User: The target, a bacterial DUF2480 family protein, has this sequence: MNFTIIDINDMLDKGIFKEDAFIAQAEQIDWALYKDKKILIRGCLSSIIPPWAYMILTGKLAAIAQSIRFGNEHDHIIILRKKNS
The starting binder is this nanobody: QVQLVESGGGLVQAGGSLRLSCTASGRTSSIKNMAWFRQAPGKEREFLATVGWDSDYTYYMDSVKGRFTISRDKGKNTVYLQMDSLKPEDTAVYYCTALLSGRIAPDYWGQGTQVTVSS

This is the structural model for those sequences.
């Protein structure tokens, strides 16, 4: 099973979660490329991610992704799945 | 656990306004963030806006930015969506959702309130 990865570590500023850096990254992503993809959001071990950031990621993908999971390739939970796929 | 109840939907002419409310009950002290989504017939749920509970952080999707305003009243455990300049394309069931402390996804959803915008 192949996932398209969104790694929260790539959205940090030098390993630190910063509001403006996260929003800038989220606005620069071409979300259309994730249409109908099985998405794995890989978490961050080195920084605390605020709840609104998870809400934004889920929201950006909700209408377009085939499915959204959080975790890693071997141990993940499903967040959202299209019902008609 | 938390229960969410939406209200304020109805029929409105294009260009009109509506204000939606969503009141939370139960273990509301765990709420960290609330949001509005909508779902039109035959379409997937669409994220619209979110607001932080302990902070005033707000975020809007481009489709509603400038027309919709999210706000909250912590004392009433209520989130609002003020919808202005409504278009027929805004016709949908509107859902509120809550993200609780220690969660990474919105697990609690209201039953929705219908908004119908006629031309």
């Amino acid at each position: 099973m192949n996932f398209t990865i969104i790694d929260i570590n790539d959205m940090l500023d030098k390993g630190i979660f910063k509001e403006d850096a996260f929003i800038a990254q989220a606005e620069q992503i071409d979300w259309a490329l994730y249409k109908d993809k099985k998405i794995l959001i890989r978490g961050c071990l080195s920084s605390i991610i605020p709840p609104w950031a998870y809400m934004i990621l889920t929201g950006k993908l909700a209408a377009i992704a085939q499915s959204i999971r959080f975790g890693n390739e071997h141990d993940h939970i499903i967040i959202l799945r299209k019902k008609n796929s | 656990q938390v229960q969410l109840v939406e209200s304020g939907g109805g029929l409105v002419q294009a260009g009109g306004s509506l204000r939606l409310s969503c009141t939370a009950s139960g273990r509301t002290s765990s709420i960290k963030n609330m949001a509005w989504f909508r779902q039109a017939p035959g379409k997937e749920r669409e994220f619209l806006a979110t607001v932080g509970w302990d902070s005033d952080y707000t975020y809007y999707m481009d489709s509603v930015k400038g027309r919709f305003t999210i706000s909250r009243d912590k004392g009433k455990n209520t989130v609002y969506l003020q919808m202005d300049s409504l278009k027929p394309e805004d016709t949908a069931v509107y859902y509120c959702t809550a993200l609780l402390s220690g969660r990474i996804a919105p697990d609690y959803w209201g039953q929705g309130t219908q908004v119908t915008v006629s031309s």
Where do they meet?

Reply: The nanobody covers a largely hydrophobic patch around the target's P51, W52, Y54 and M55. Helical residues from E19 to E27 lie to one side, and strand residues F70, I77 and I79 to the other. Numbering is sequential along each chain, not an antibody scheme. All structures and binding outcomes here are computed, not measured.

User: The opening round is L99T in the binder's CDR3, where leucine rests against target P51 and M55. What happens?

Reply: It is predicted to diminish binding sharply. No reliable pose emerges, perhaps because smaller, more polar threonine covers that patch poorly in this version of the loop.

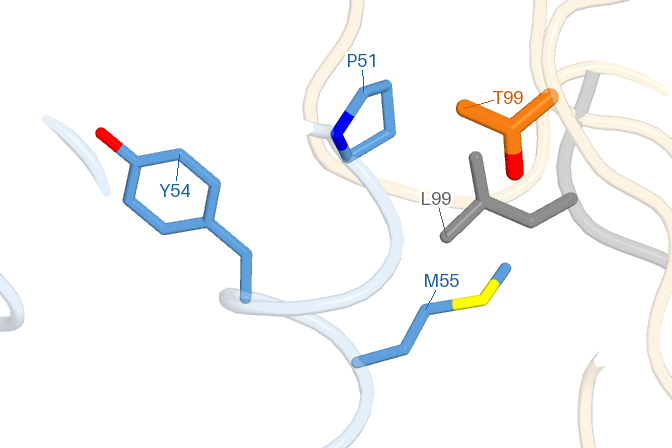
L99T beside target P51, Y54 and M55, with the old side chain gray, the new one orange and target residues blue. Here and below, any dashes link polar atoms that lie close in one sampled model; the text counts only contacts that most of the models share.

User: What about Y57K in CDR2? The tyrosine lies against target E19, I23 and W52.

Reply: The prediction is diminished binding. Lysine only grazes target E19, and binder N33 loses target M55. An opposite charge apparently cannot replace the ring's broad packing surface.

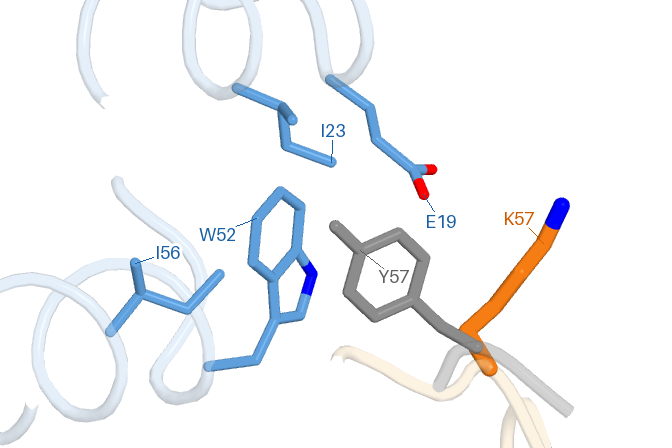
Y57K with target E19, I23, W52 and I56.

User: And N33F in CDR1, where asparagine contacts target W52 and M55?

Reply: This is predicted to diminish binding. Phenylalanine meets target P51 instead and the pose shifts, with binder E44 gaining a salt bridge to target K60 while binder K32 and F47 lose contacts. The ring is probably too bulky here.

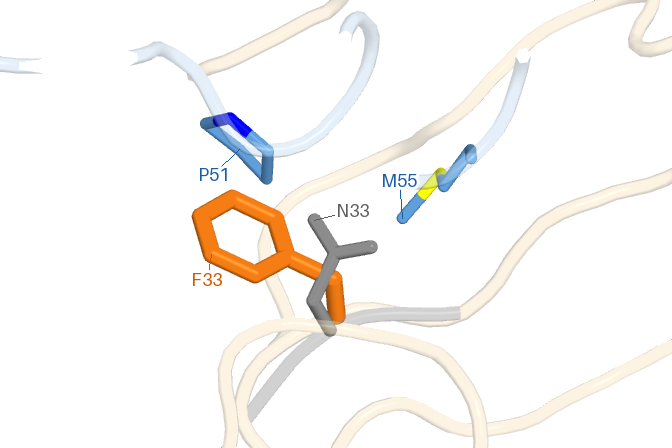
N33F near target P51 and M55, with the old binder laid onto the new pose.

User: T97I changes a CDR3 threonine that just brushes target M55. How does it fare?

Reply: It is predicted to boost binding, and joins the best design so far. Isoleucine also only brushes target M55, so contacts don't explain the gain. It may support the loop better.

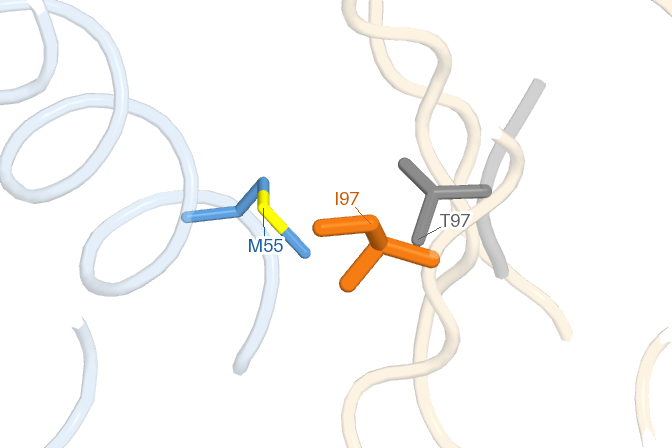
T97I beside target M55.

User: What does I104N do? This CDR3 isoleucine now sits against target F70 and I79.

Reply: Predicted binding diminishes greatly, and the complex has no dependable pose. A polar amide likely suits those oily strand residues poorly.

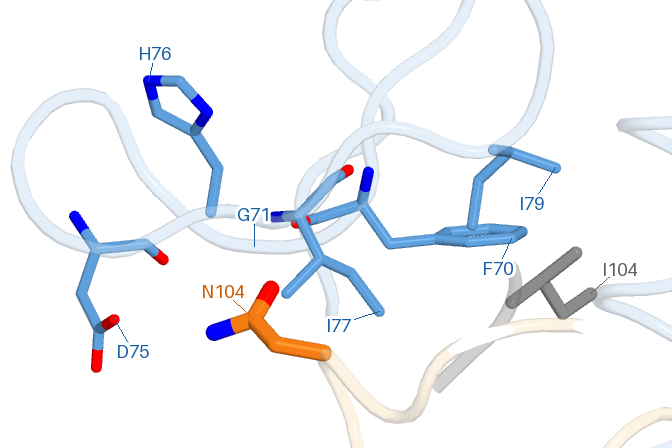
I104N laid onto the earlier pose, near target F70, I77 and I79.

User: Suppose N33R comes with I97V. Binder N33 contacts target W52 and M55, while I97 skims M55.

Reply: Together they are predicted to diminish binding severely. The binder cannot be placed with confidence. Arginine may crowd the site, but this round cannot separate the substitutions.

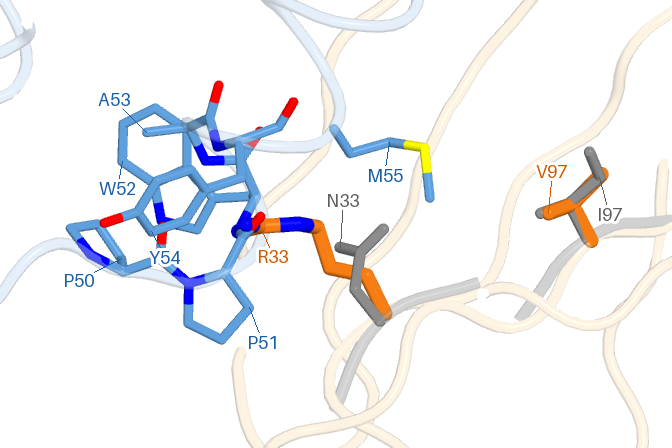
N33R and I97V laid onto the earlier pose, near target P51, W52 and M55.

User: How about L99T with G102P, both in CDR3? The leucine touches target P51, and the glycine has no lasting target contact.

Reply: The pair is predicted to boost binding, and both are kept. T99 lightly touches target P51 and M55, while P102 makes no consistent contact. Proline may stiffen the loop so that threonine fits. However, I97 has also arrived since L99T was tested alone, so proline cannot be given sole credit.

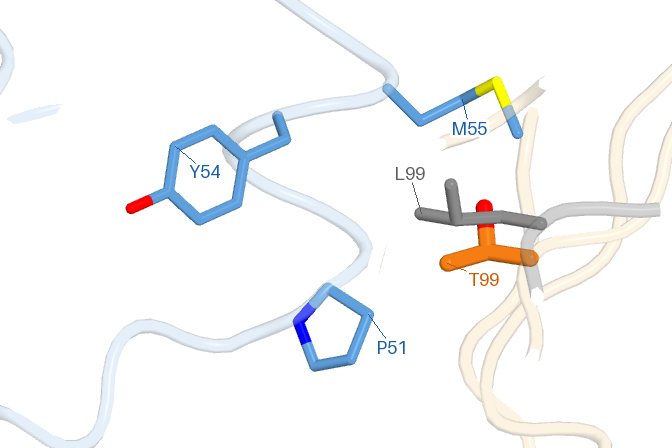
L99T with target P51, Y54 and M55.

User: What of K32S in CDR1 plus Y57Q? The lysine leans on target P51, the tyrosine on target E19 and W52.

Reply: A steep drop in binding is predicted, with no trustworthy pose. Losing the ring again is a plausible cause, though shortening the lysine may contribute.

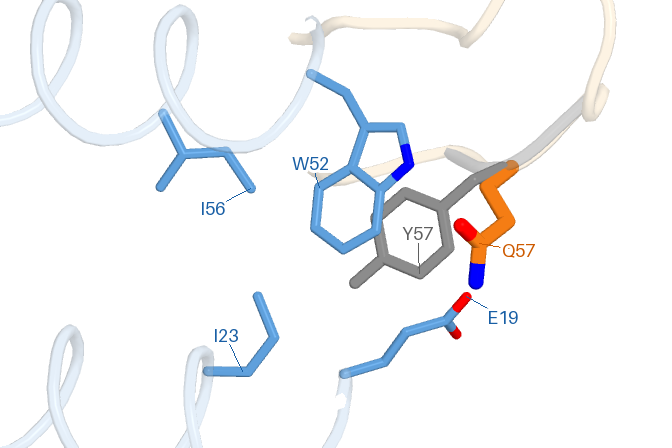
Y57Q laid onto the earlier pose, near target E19, I23 and W52.

User: D107M replaces a CDR3 aspartate that barely reaches target I77 and I79. What follows?

Reply: A boost in binding is predicted, so M107 is carried forward. It packs against target M55 and I79, as binder I104 now does too, although binder R103 and P106 lose strand contacts. A flexible, nonpolar side chain probably suits this surface better than a charge.

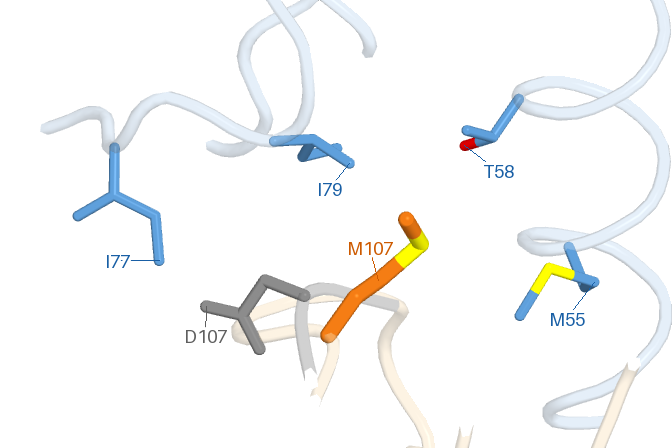
D107M among target M55, T58, I77 and I79.

User: And Y59W in CDR2 with R103W in CDR3? The tyrosine contacts target I23, I56 and K60 and hydrogen-bonds to E27 and K60. The arginine rests on target F70.

Reply: The combination is predicted to diminish binding. W103 reaches target L45, Y54 and F70, but W59 retains only target I56 and K60, without the hydrogen bonds. That loss may outweigh the added packing, though neither substitution is isolated.

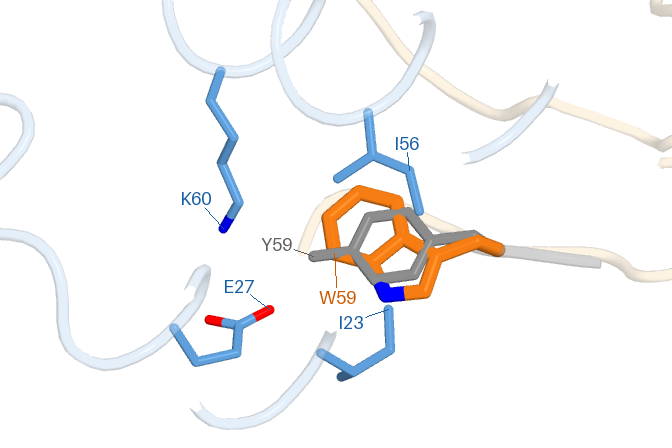
Y59W with target I23, E27, I56 and K60.

User: What if Y59F is paired with I104T? Binder Y59 has those same contacts, and I104 nestles among target Y54, M55, T58, F70 and I79.

Reply: Binding is predicted to diminish greatly. The pose shifts, leaving F59 on target W52 and T104 on target Y54. Removing the hydroxyl and shrinking the hydrophobic anchor could each be responsible.

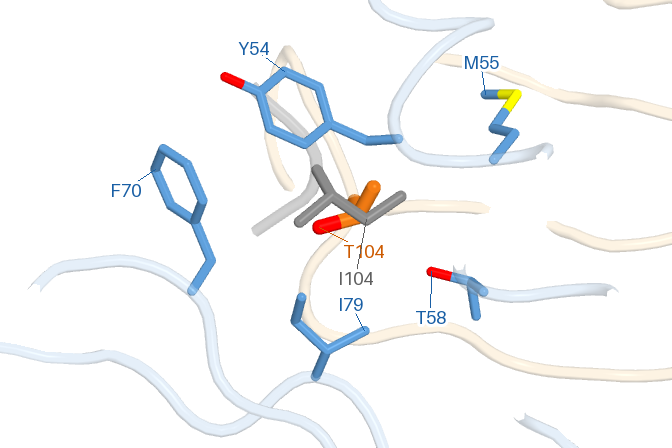
I104T with target Y54, M55, T58, F70 and I79.

User: How does R103A do, given the arginine's contact with target F70?

Reply: Predicted binding is essentially unchanged, and R103 stays. Alanine still touches target F70, suggesting that the long, charged end adds little.

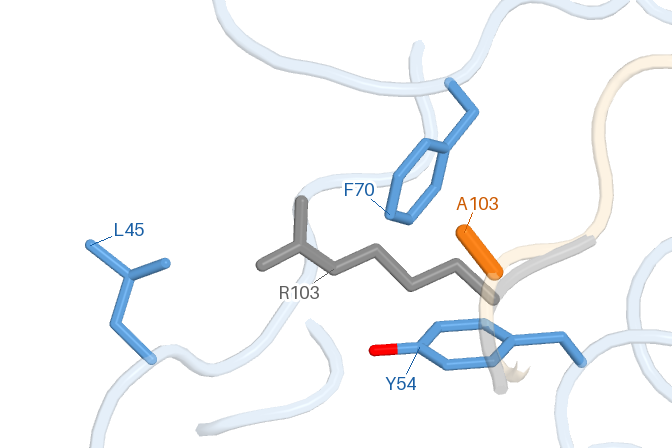
R103A near target L45, Y54 and F70.

User: I97T restores the original threonine where isoleucine grazes target M55. What is the effect?

Reply: The reversal is predicted to diminish binding sharply. Threonine still grazes target M55, but binder I104 loses that residue, and framework R45 loses target L80 and its hydrogen bond to the target's R81 backbone. Isoleucine seems to act indirectly, by positioning other residues.

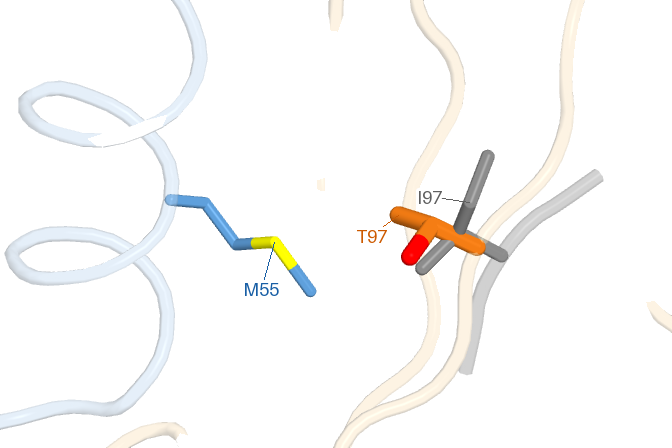
I97T beside target M55.

User: Consider G52E and Y59G in CDR2. The glycine is just within reach of target W52, while the tyrosine packs against target I23, I56 and K60 and bonds to E27 and K60.

Reply: These are predicted to diminish binding heavily, and no convincing pose remains. Glutamate may crowd target W52, and glycine removes the tyrosine's whole side chain. Either could account for it.

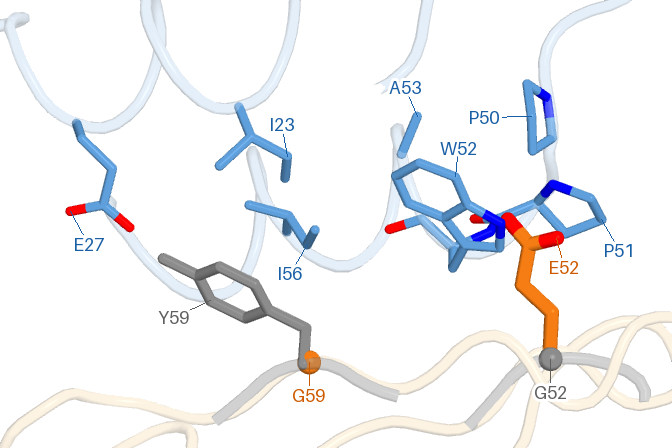
Y59G and G52E laid onto the earlier pose, near target I23, E27, W52 and I56.

User: What about P106A in CDR3, where proline now has no stable target contact?

Reply: Binding is predicted to stay about level, so the proline remains. Alanine brushes target I77, which binder R103 also picks up, while binder I104 trades target M55, F70 and I79 for P51. The contacts don't explain why this costs so little.

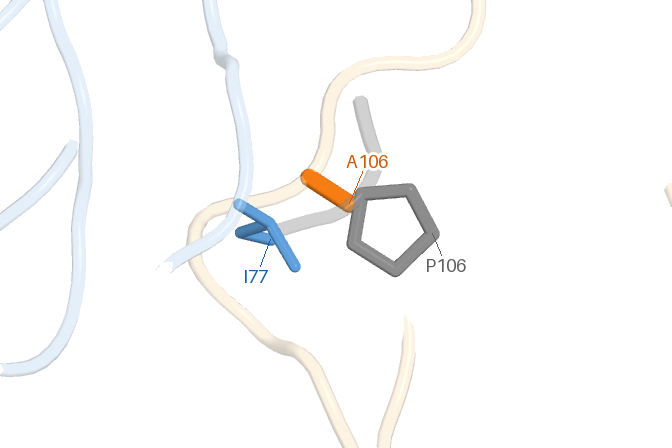
P106A near target I77.

User: And N33V, with the asparagine now against target P51 and W52?

Reply: No clear change in binding is predicted, and N33 is retained. Valine keeps both contacts and adds target M55, which binder F37 loses. Compact size appears to matter more here than polarity.

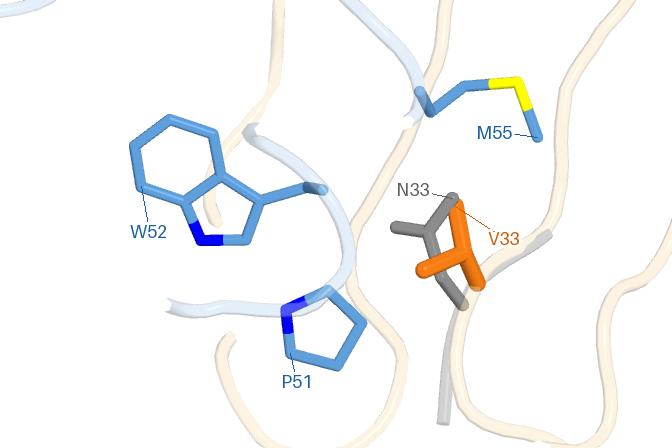
N33V with target P51, W52 and M55.

User: What does N33R do alone, replacing that same asparagine against target P51 and W52?

Reply: It is predicted to diminish binding drastically. The pose becomes uncertain, probably because a long, charged side chain cannot fit this nonpolar spot. Arginine could therefore explain the earlier result with I97V, leaving valine's effect there unknown.

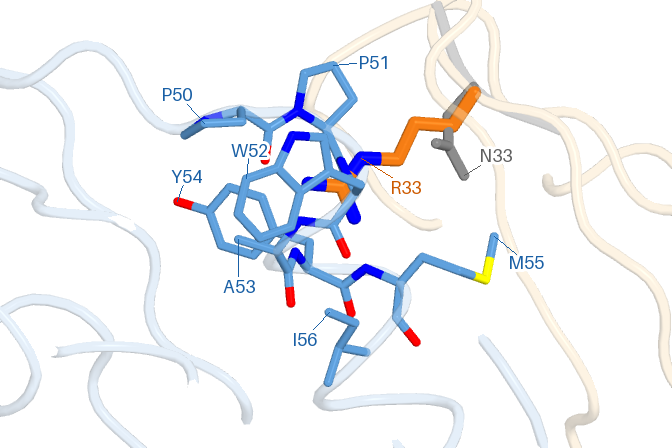
N33R laid onto the earlier pose, near target P51, W52 and M55.

User: Which design comes out best overall?

Reply: The one carrying T97I, L99T, G102P and D107M, which together are predicted to boost binding greatly over the start, with a confidently modelled interface. Its sequence is: QVQLVESGGGLVQAGGSLRLSCTASGRTSSIKNMAWFRQAPGKEREFLATVGWDSDYTYYMDSVKGRFTISRDKGKNTVYLQMDSLKPEDTAVYYCIATLSPRIAPMYWGQGTQVTVSS

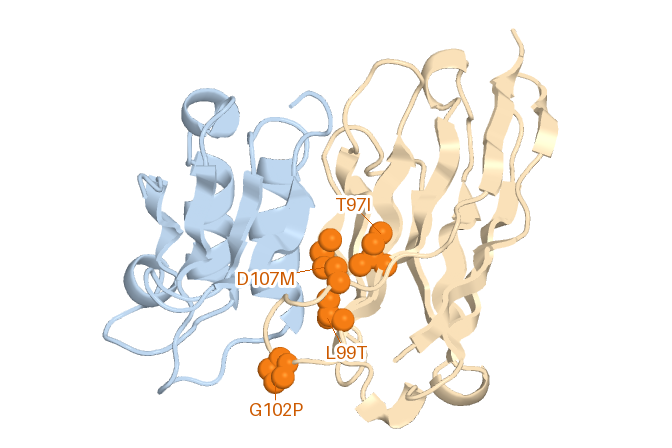
The whole final complex, with the target pale blue, the binder pale orange and side chains that differ from the start as orange spheres.

User: So what does this target want from a binder?

Reply: The predictions favor nonpolar coverage of target M55 and the neighboring strands, supplied by binder I104 and M107. They also favor isoleucine at binder 97, apparently as structural support. Threonine at binder 99 is favored only in the setting of I97 and P102.

On the helical side, they favor keeping binder Y57 against target E19 and W52. They also support keeping binder Y59, which packs and hydrogen-bonds to target E27 and K60, although it is never changed alone. Binder 33 suits a compact residue such as asparagine or valine, while 103 and 106 each tolerate alanine.

The predictions argue against bulk at binder 33, polar residues at 104, threonine at 97, aspartate at 107 and giving up either of those tyrosines.